Designing a helical minibinder for Q56419

The starting design is a 104-residue minibinder with four helices, which rests against its target, the protein with UniProt accession Q56419, mainly through helices 2, 3 and 4. All structures and binding outcomes here are computed predictions, not measurements.

Target sequence: MEGRTLEEVQEEVFKRHGVLVPKKELEDLAKALEEAGLLLTEKVEARLKEEEEKLKRERPMRLAGLSYPEGEREARAFLEAFRASYPGEGEEARVLLMPHLEPSRVPEVYGAALAALEKTPPPERIYLVGVAHRPLKEKAAALPVPFQTPFGPALPDLPALQALDALLPFELFNTPLAFREEHSLELPLFFLKGRFPEARVLPLLVARRSPELGEALKVVLRDFPGLLVLAVDLSHVGPRFGDTPLTRTLAEEARRRDLGFLERLAEGEPEAALAFLGANPTRIDGVEVVASLLPLLRERKGKVLAHRLDLEAPTLSAVGAGTLVL

Starting design: SMEEKIRELAEKLAKLAQELAELAAQGEDPEELEKKMEEFIRVVLELYELTKEMNNPEAEYWLEMTIELVWEFLDAFREGNVEDAVELLMYIAEAAEMLAEALS

Folding the sequences together gives this model.
């Protein structure tokens, strides 16, 4: 029952992954927690309760001034610069797969999404499906409130959201706090709202595969037509993601894996795309979203517009990003 | 079995995360906080070492969530955001409980 010491485990993990959590950092953290004092838990709980109540009314911008400009004029110039970073033409999308990675890291991938939106008739609504980065109470969630953007509020499509909730075996509006800092919705929404200022939005998060969500969305989309956006990243490789340090060989494998996945989706074969990944040890961020939405992806053919495997030299890690139209 | 070992480590991690949040809130014993923090990181690293061989998609999801939350927790500390660090301990406890449940 007695396990290895911290030092013993740390040595083994370092040999395999090159990851180390220095004991000095643990000492500094313990000291900082001590200095915070006796009421910290009550203070945190009170703050979370207050923020949850605010999220029942609106979702404020969290990344303005960090990932995109806060002012509307500057934000429009930002969109134009991103479109210019992709020299190609887009194609009309009924389904758009786009990244949620920091925009400055993959500008031409977001530019390809903008090119697709240029070819897409303005939709009445956008089904924006991101990846939950906090625990959800259920497999998926939505937040039926305005999301603030530099282009004005993105208004929720309440009738479509209510129809979706009614078809699910769980309450759709279940974890407001999970949306508070969720960049997989906020970053794509900036680009979508900038291009389609009149579209309403269904802001959705997937935590775990939910076949029920895909079946329900197929029904809702019949009655409430719109643009479906999968806001997902692709391969996650390297120590930041629990993997070995990135090598040139591993990077090439990750790139081939991303493209093979996207190409199978583009052939209208989402089950084949998932099977292509198989028991593959390399993570793909959007697998849970694709696996949930199979009924909406089957037999829908399209085109891969862009891909980049973005390298993080300091962490010896990488993240794949792509743009796919169906 | 390997899944049983991972489940036991996940249950231990959830308890440690809750205890760290409680000790931080009380602010009483720096030596006890340091010991709990060391044990917390040790258990995280043991889970990290074992999980590449897991063939359970739901458990893999919760483990990945747990690892990412731990990195965010360390980042919050490095930025001096102690309130955020305590909040992240609460999320880590929840994710680790879900990992243990996925393996039950």
């Amino acid at each position: 029952m007695e396990g290895r010491t911290l030092e013993e485990v740390q040595e083994e993990v370092f040999k395999r992954h090159g990851v180390l959590v220095p004991k000095k950092e643990l000492e500094d953290l313990a000291k900082a927690l001590e200095e915070a004092g006796l009421l910290l838990t009550e203070k945190v709980e009170a703050r979370l309760k207050e923020e949850e109540e605010k999220l029942k009314r609106e979702r404020p911008m969290r990344l303005a001034g960090l990932s995109y400009p806060e002012g509307e004029r500057e934000a429009r110039a930002f969109l134009e610069a991103f479109r210019a970073s992709y020299p190609g033409e887009g194609e009309e999308a009924r389904v758009l797969l786009m990244p949620h990675l920091e925009p400055s890291r993959v500008p031409e991938v977001y530019g390809a999404a903008l090119a697709a939106l240029e070819k897409t008739p303005p939709p009445e609504r956008i089904y924006l499906v991101g990846v939950a980065h906090r625990p959800l109470k259920e497999k998926a969630a939505a937040l039926p409130v305005p999301f603030q953007t530099p282009f004005g509020p993105a208004l929720p499509d309440l009738p479509a959201l209510q129809a979706l909730d009614a078809l699910l075996p769980f309450e759709l509006f279940n974890t407001p706090l999970a949306f508070r800092e969720e960049h997989s919705l906020e970053l794509p929404l900036f680009f979508l709202k900038g291009r389609f200022p009149e579209a309403r939005v269904l802001p959705l998060l997937v935590a775990r595969r939910s076949p029920e969500l895909g079946e329900a969305l197929k029904v809702v989309l019949r009655d409430f037509p719109g643009l479906l956006v999968l806001a997902v990243d692709l391969s996650h490789v390297g120590p930041r993601f629990g993997d070995t340090p990135l090598t040139r060989t591993l990077a090439e494998e990750a790139r081939r894996r991303d493209l093979g996945f996207l190409e199978r989706l583009a052939e209208g074969e989402p089950e084949a795309a998932l099977a292509f990944l198989g028991a593959n040890p390399t993570r793909i961020d959007g697998v849970e979203v694709v696996a949930s939405l199979l009924p909406l992806l089957r037999e829908r053919k399209g085109k891969v517009l862009a891909h980049r495997l973005d390298l993080e030299a300091p962490t010896l890690s990488a993240v794949g990003a792509g743009t796919l139209v169906l | 079995s390997m899944e049983e070992k991972i489940r036991e480590l996940a249950e231990k991690l959830a308890k440690l995360a809750q205890e760290l949040a409680e000790l931080a809130a009380q602010g009483e014993d720096p030596e006890e906080l340091e010991k709990k923090m060391e044990e917390f990181i040790r258990v995280v690293l043991e889970l990290y070492e074992l999980t590449k061989e897991m063939n359970n998609p739901e458990a893999e999801y919760w483990l990945e969530m747990t690892i990412e939350l731990v990195w965010e927790f360390l980042d919050a500390f490095r930025e001096g955001n102690v309130e955020d660090a305590v909040e992240l301990l609460m999320y880590i406890a929840e994710a680790a409980e879900m990992l243990a449940e996925a393996l039950s």

On binder helix 2, M37, I41, L45 and Y48 cover a largely nonpolar surface that includes target V9, V13, V21, L26 and L29. Helix 3 pairs its acidic residues with target R134, R208, R240 and R283, while helix 4 meets target L40, V44 and R47. Each variant is compared with the parent sequence, the best design up to that point. Residues belong to the binder unless marked as the target's.

1. What does M54→E + L88→E + M98→F do? The variant is far inferior by the score and is dropped. On helix 4, E88 forms a salt bridge with target R134, which leucine only grazed, and F98 gains contact with target P135. Loop position 54 stays off the target. The binder shifts, losing contacts between helix 2 and target V21, K23 and E34. A charge in place of L88 may disturb the helical bundle, but no replacement can be singled out.

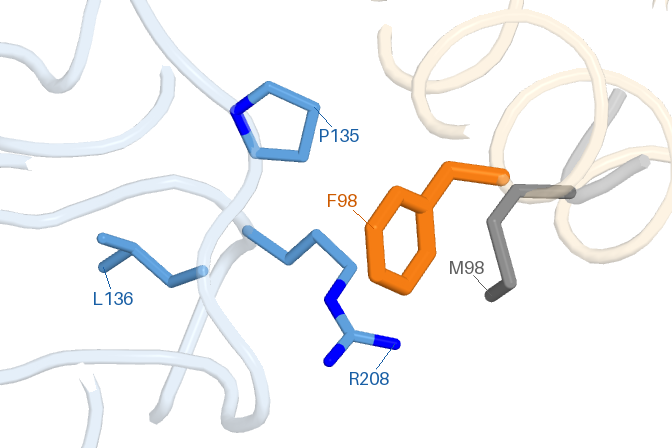
M98→F near target P135, L136 and R208, with the old side chain gray, the new one orange and target residues blue. Throughout, dashed lines are the polar contacts of just the one model drawn; the discussion ignores those that don't recur across predictions.

2. How does M37→L + L74→M fare? Predicted binding is about the same, so the parent sequence stays. L37 keeps methionine's contact with target L29 and adds target A30 and L33, while position 74 on helix 3 still only brushes the target. Losses elsewhere, including the salt bridge from E68 to target R283, may offset the added packing.

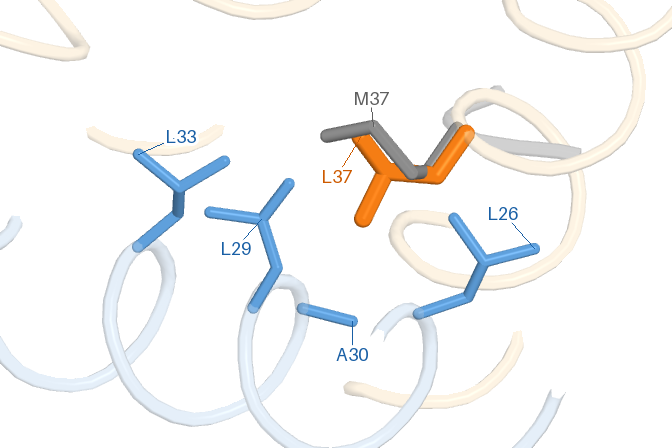
M37→L beside target L26, L29, A30 and L33.

3. What follows from Q26→D + T51→D + Y61→H + E64→Q? The modelled interface improves, and this variant becomes the parent sequence. On helix 3, H61 lies against target A207 and R208 as tyrosine did, and adds a hydrogen bond to the backbone of target A207. Q64 still touches target R283 but trades that salt bridge for a hydrogen bond to the backbone of target F241. Positions 26 and 51 make no lasting contact before or after. Histidine and glutamine plausibly suit these accessible backbone groups, although the gain belongs to all four replacements together.

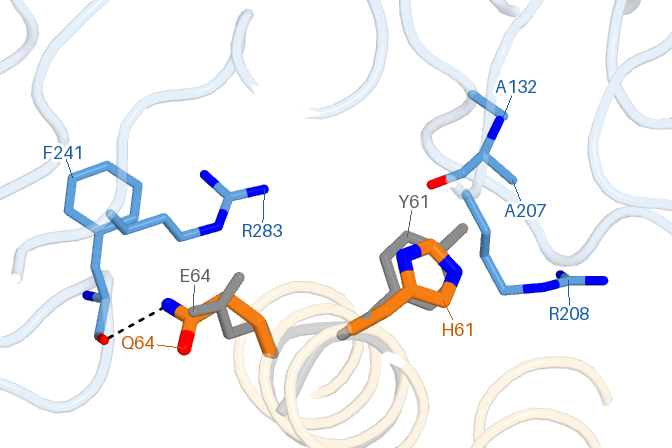
Y61→H + E64→Q among target A132, A207, R208, F241 and R283.

4. What is the effect of A25→G? The variant is level by the score and is not kept. Alanine at this helix 1 position has no stable partner, and glycine only skims target G37 and L38. Removing the methyl group may allow a closer approach, with no evident benefit on its own.

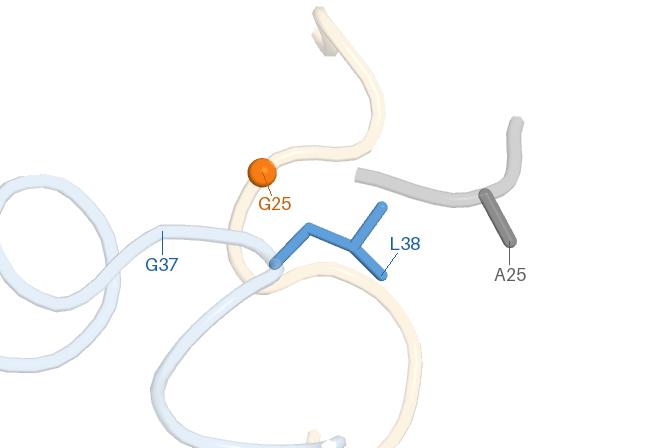
A25→G near target G37 and L38, with the old binder superimposed on the new pose.

5. How does I41→F compare? Expected binding hardly changes, and isoleucine stays. The ring sits against target V21 and L26, the same partners isoleucine has. This nonpolar patch seems to accept a larger side chain without rewarding it.

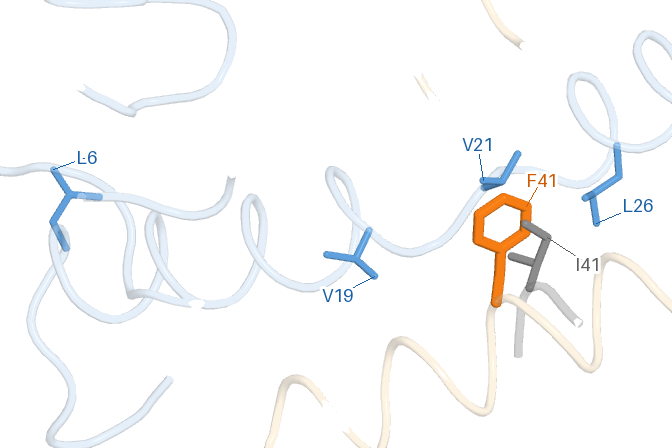
I41→F with target L6, V19, V21 and L26.

6. What happens with L33→I? The modelled interface holds steady, leaving the parent sequence in place. On helix 2, the branched isoleucine keeps contact with target E34 and exchanges target L33 for target A30, apparently an even trade.

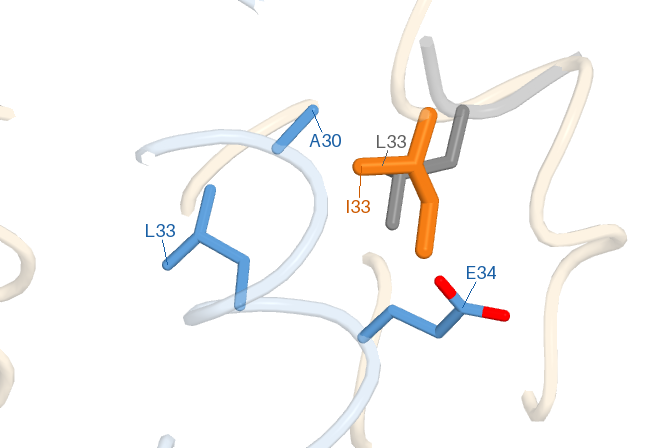
Binder L33→I beside target A30, L33 and E34.

7. What about L33→I + M37→L + N55→D? The combination is predicted neither to improve nor to impair binding, and is set aside. I33 adds target A30 to leucine's partners, and L37 extends from target L29 to target L26 and A30. Loop position 55 remains out of contact. Helix 3 meanwhile loses the contacts of W62 with target R208 and M65 with target H133, which may cancel the gains.

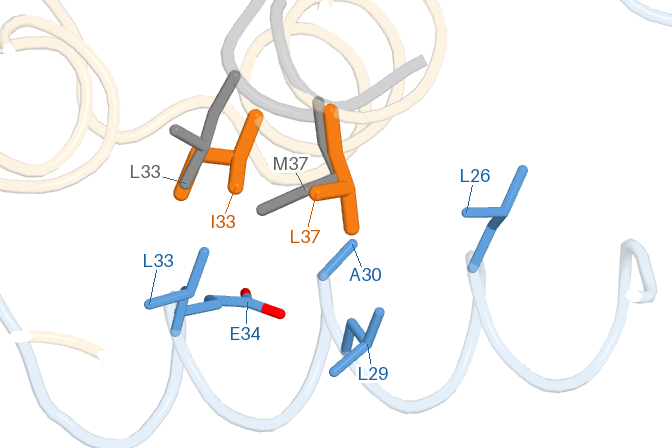
Binder L33→I + M37→L facing target L26, L29, A30, L33 and E34.

8. Where does A25→G + E34→K + L74→M lead? This variant is expected to be a stronger binder and becomes the parent sequence. On helix 2, E34 sat near the like-charged target E27, whereas K34 forms a salt bridge with it. The backbone of G25 hydrogen-bonds to target L39 and T41, where alanine had no partner, and position 74 moves from target V21 to target E25. Relief of charge repulsion is an appealing explanation, since the other two replacements appeared in neutral variants. However, E34→K is not tested alone, and the three may cooperate.

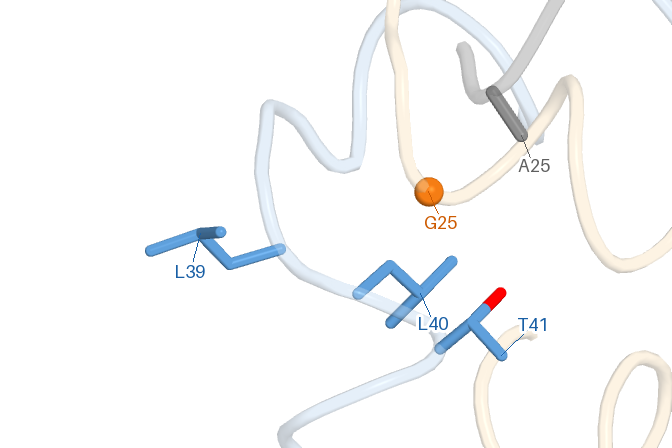
A25→G near target L39, L40 and T41, with the old binder superimposed on the new pose.

9. What comes of M37→L + E60→D? By the score it roughly ties with the parent sequence, which is retained. L37 again adds target A30, and D60 on helix 3 forms a salt bridge with target R283 that glutamate did not. Nearby, I67 loses its hold on target F241 and G242, so the new ion pair may only balance lost packing.

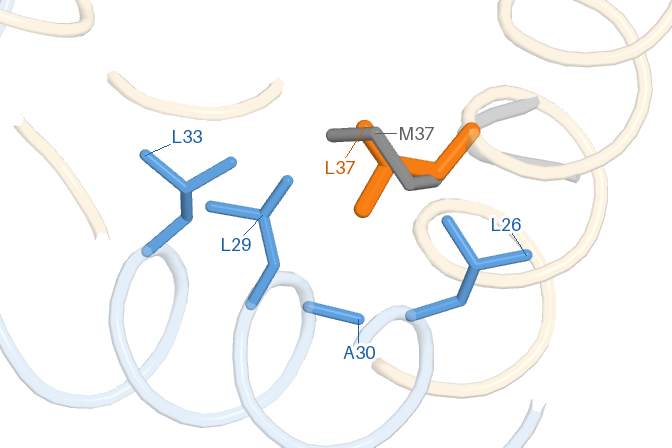
M37→L against target L26, L29, A30 and L33.

10. How does E22→K + V44→F turn out? Predicted binding is essentially unchanged, and neither replacement is kept. K22 on helix 1 loses glutamate's faint contact with target T41, and position 44 on helix 2 engages the target with neither side chain. The backbone hydrogen bonds of G25 disappear while A24 forms others with target G37 and L38, suggesting that this edge can settle in more than one way.

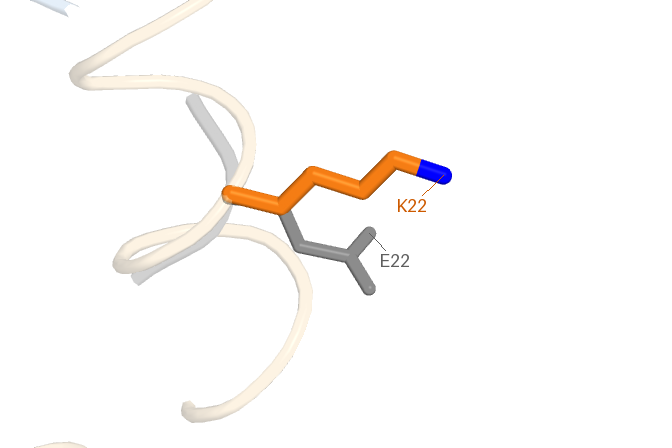
E22→K, with no target residue near enough to be drawn.

11. What does M37→L + R42→K + M98→R bring? The modelled interface is no better or worse, so the parent sequence stands. L37 adds target A30. K42 on helix 2 preserves arginine's contact with target L6 and its hydrogen bond to the backbone of target R4, and also reaches target V9. On the other hand, R98 puts a positive charge near target R208, where methionine made no contact, and K34 loses its salt bridge.

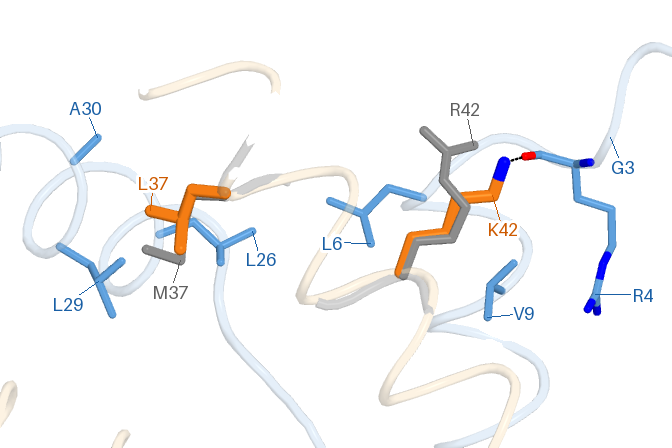
M37→L + R42→K with target R4, L6, V9, L29 and A30.

12. What results from K52→R + M54→K? The variant is expected to bind about as well as the parent sequence and is not adopted. Neither loop position has a steady partner in the parent sequence. R52 now forms a salt bridge with target D243 and leans on target R283, but both new side chains bring positive charge close to that arginine. Attraction and repulsion may roughly cancel.

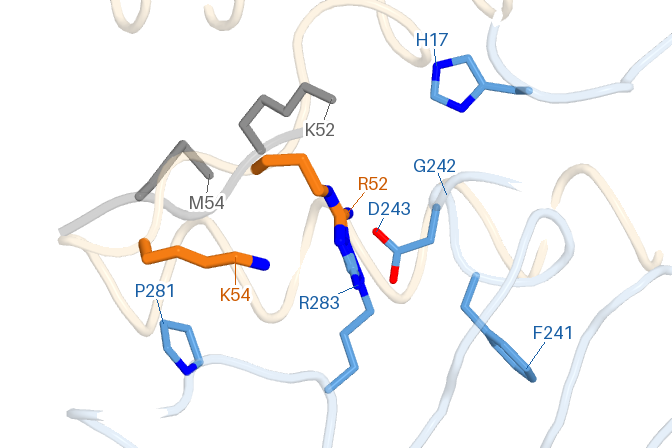
K52→R + M54→K near target H17, F241, D243 and R283.

13. How does M54→K + D84→K + M98→R perform? It is comparable by the score, and the parent sequence is unchanged. On helix 4, K84 replaces aspartate's salt bridge to target R47 with one to target E181, while approaching the positive target R134 and R180. R98 again lies near target R208, and K54 scarcely reaches target A279. In such a mixed patch, reversing a charge seems to swap partners for little net gain.

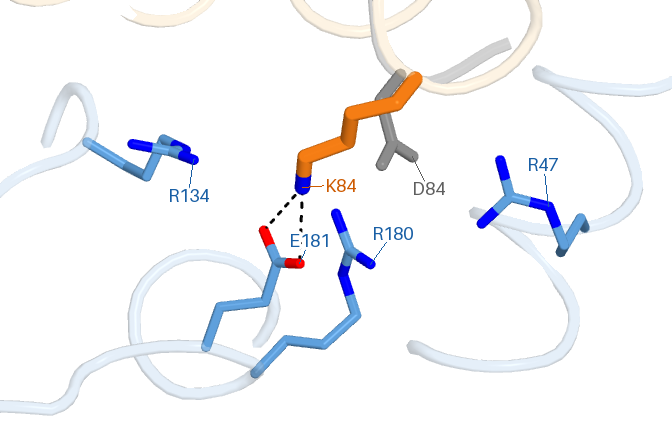
D84→K among target R47, R134, R180 and E181.

14. What does K52→R + E60→D + D84→K + M98→R do? It is predicted to improve binding slightly and is carried forward. K84 again switches from target R47 to target E181, with the same positive neighbours, and R98 remains near target R208. Of the two other positions, both previously out of contact, R52 just grazes target R283 and D60 has no steady partner. Each replacement has appeared in a neutral variant, and the contacts do not explain this small gain.

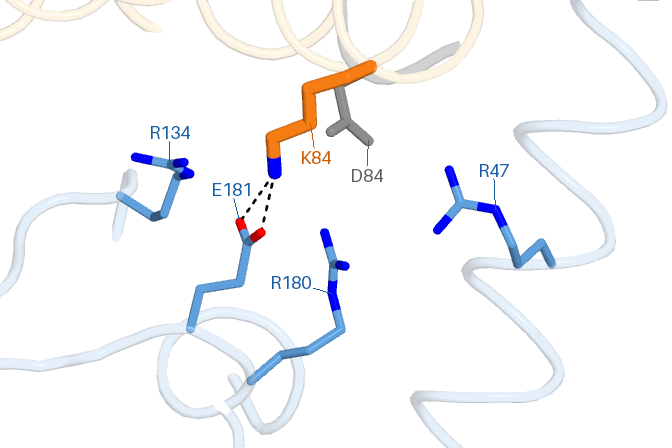
D84→K with target R47, R134, R180 and E181 around it.

Variant 14 is the best design overall, combining the replacements of variants 3, 8 and 14. It is far superior to the starting design by the score, and its interface is predicted with confidence.

Final design: SMEEKIRELAEKLAKLAQELAELAGDGEDPEELKKKMEEFIRVVLELYELDREMNNPEADHWLQMTIELVWEFMDAFREGNVEKAVELLMYIAEAAERLAEALS

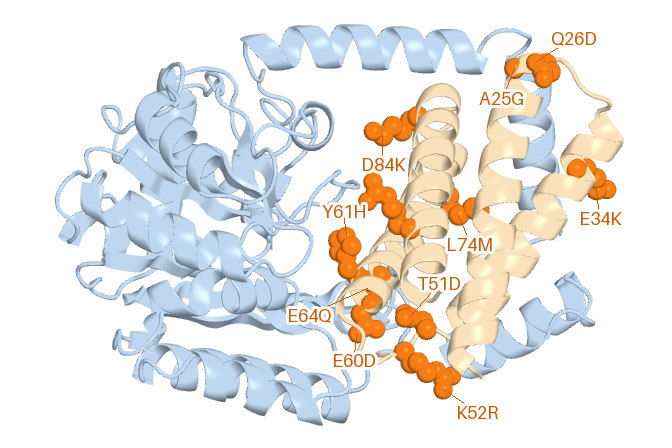
The whole final complex, with the target pale blue, the binder pale orange and side chains that differ from the start as orange spheres.

The predictions favor a nonpolar stripe on helix 2, with L33, M37, I41, L45 and Y48 covering the target's leucines and valines. F77, V86 and M90 extend that cover to target A32, L40 and V44, while W62, M65 and Y91 gather around target P135. The hydrophobic alternatives tried at binder positions 33, 37 and 41 are tolerated but bring no predicted gain.

Around this core, the favored designs keep acidic E49, E58, E72, D75, E83 and E87 opposite target arginines. They also carry lysine at 34 facing target E27, side chains at 61 and 64 able to hydrogen-bond to the target backbone, and glycine at 25, though each of these gains support only as part of a combination. The predictions argue against M54→E + L88→E + M98→F, the set that shifts the binder, and against judging a variant by one new salt bridge, especially where like charges lie nearby or packing is lost elsewhere.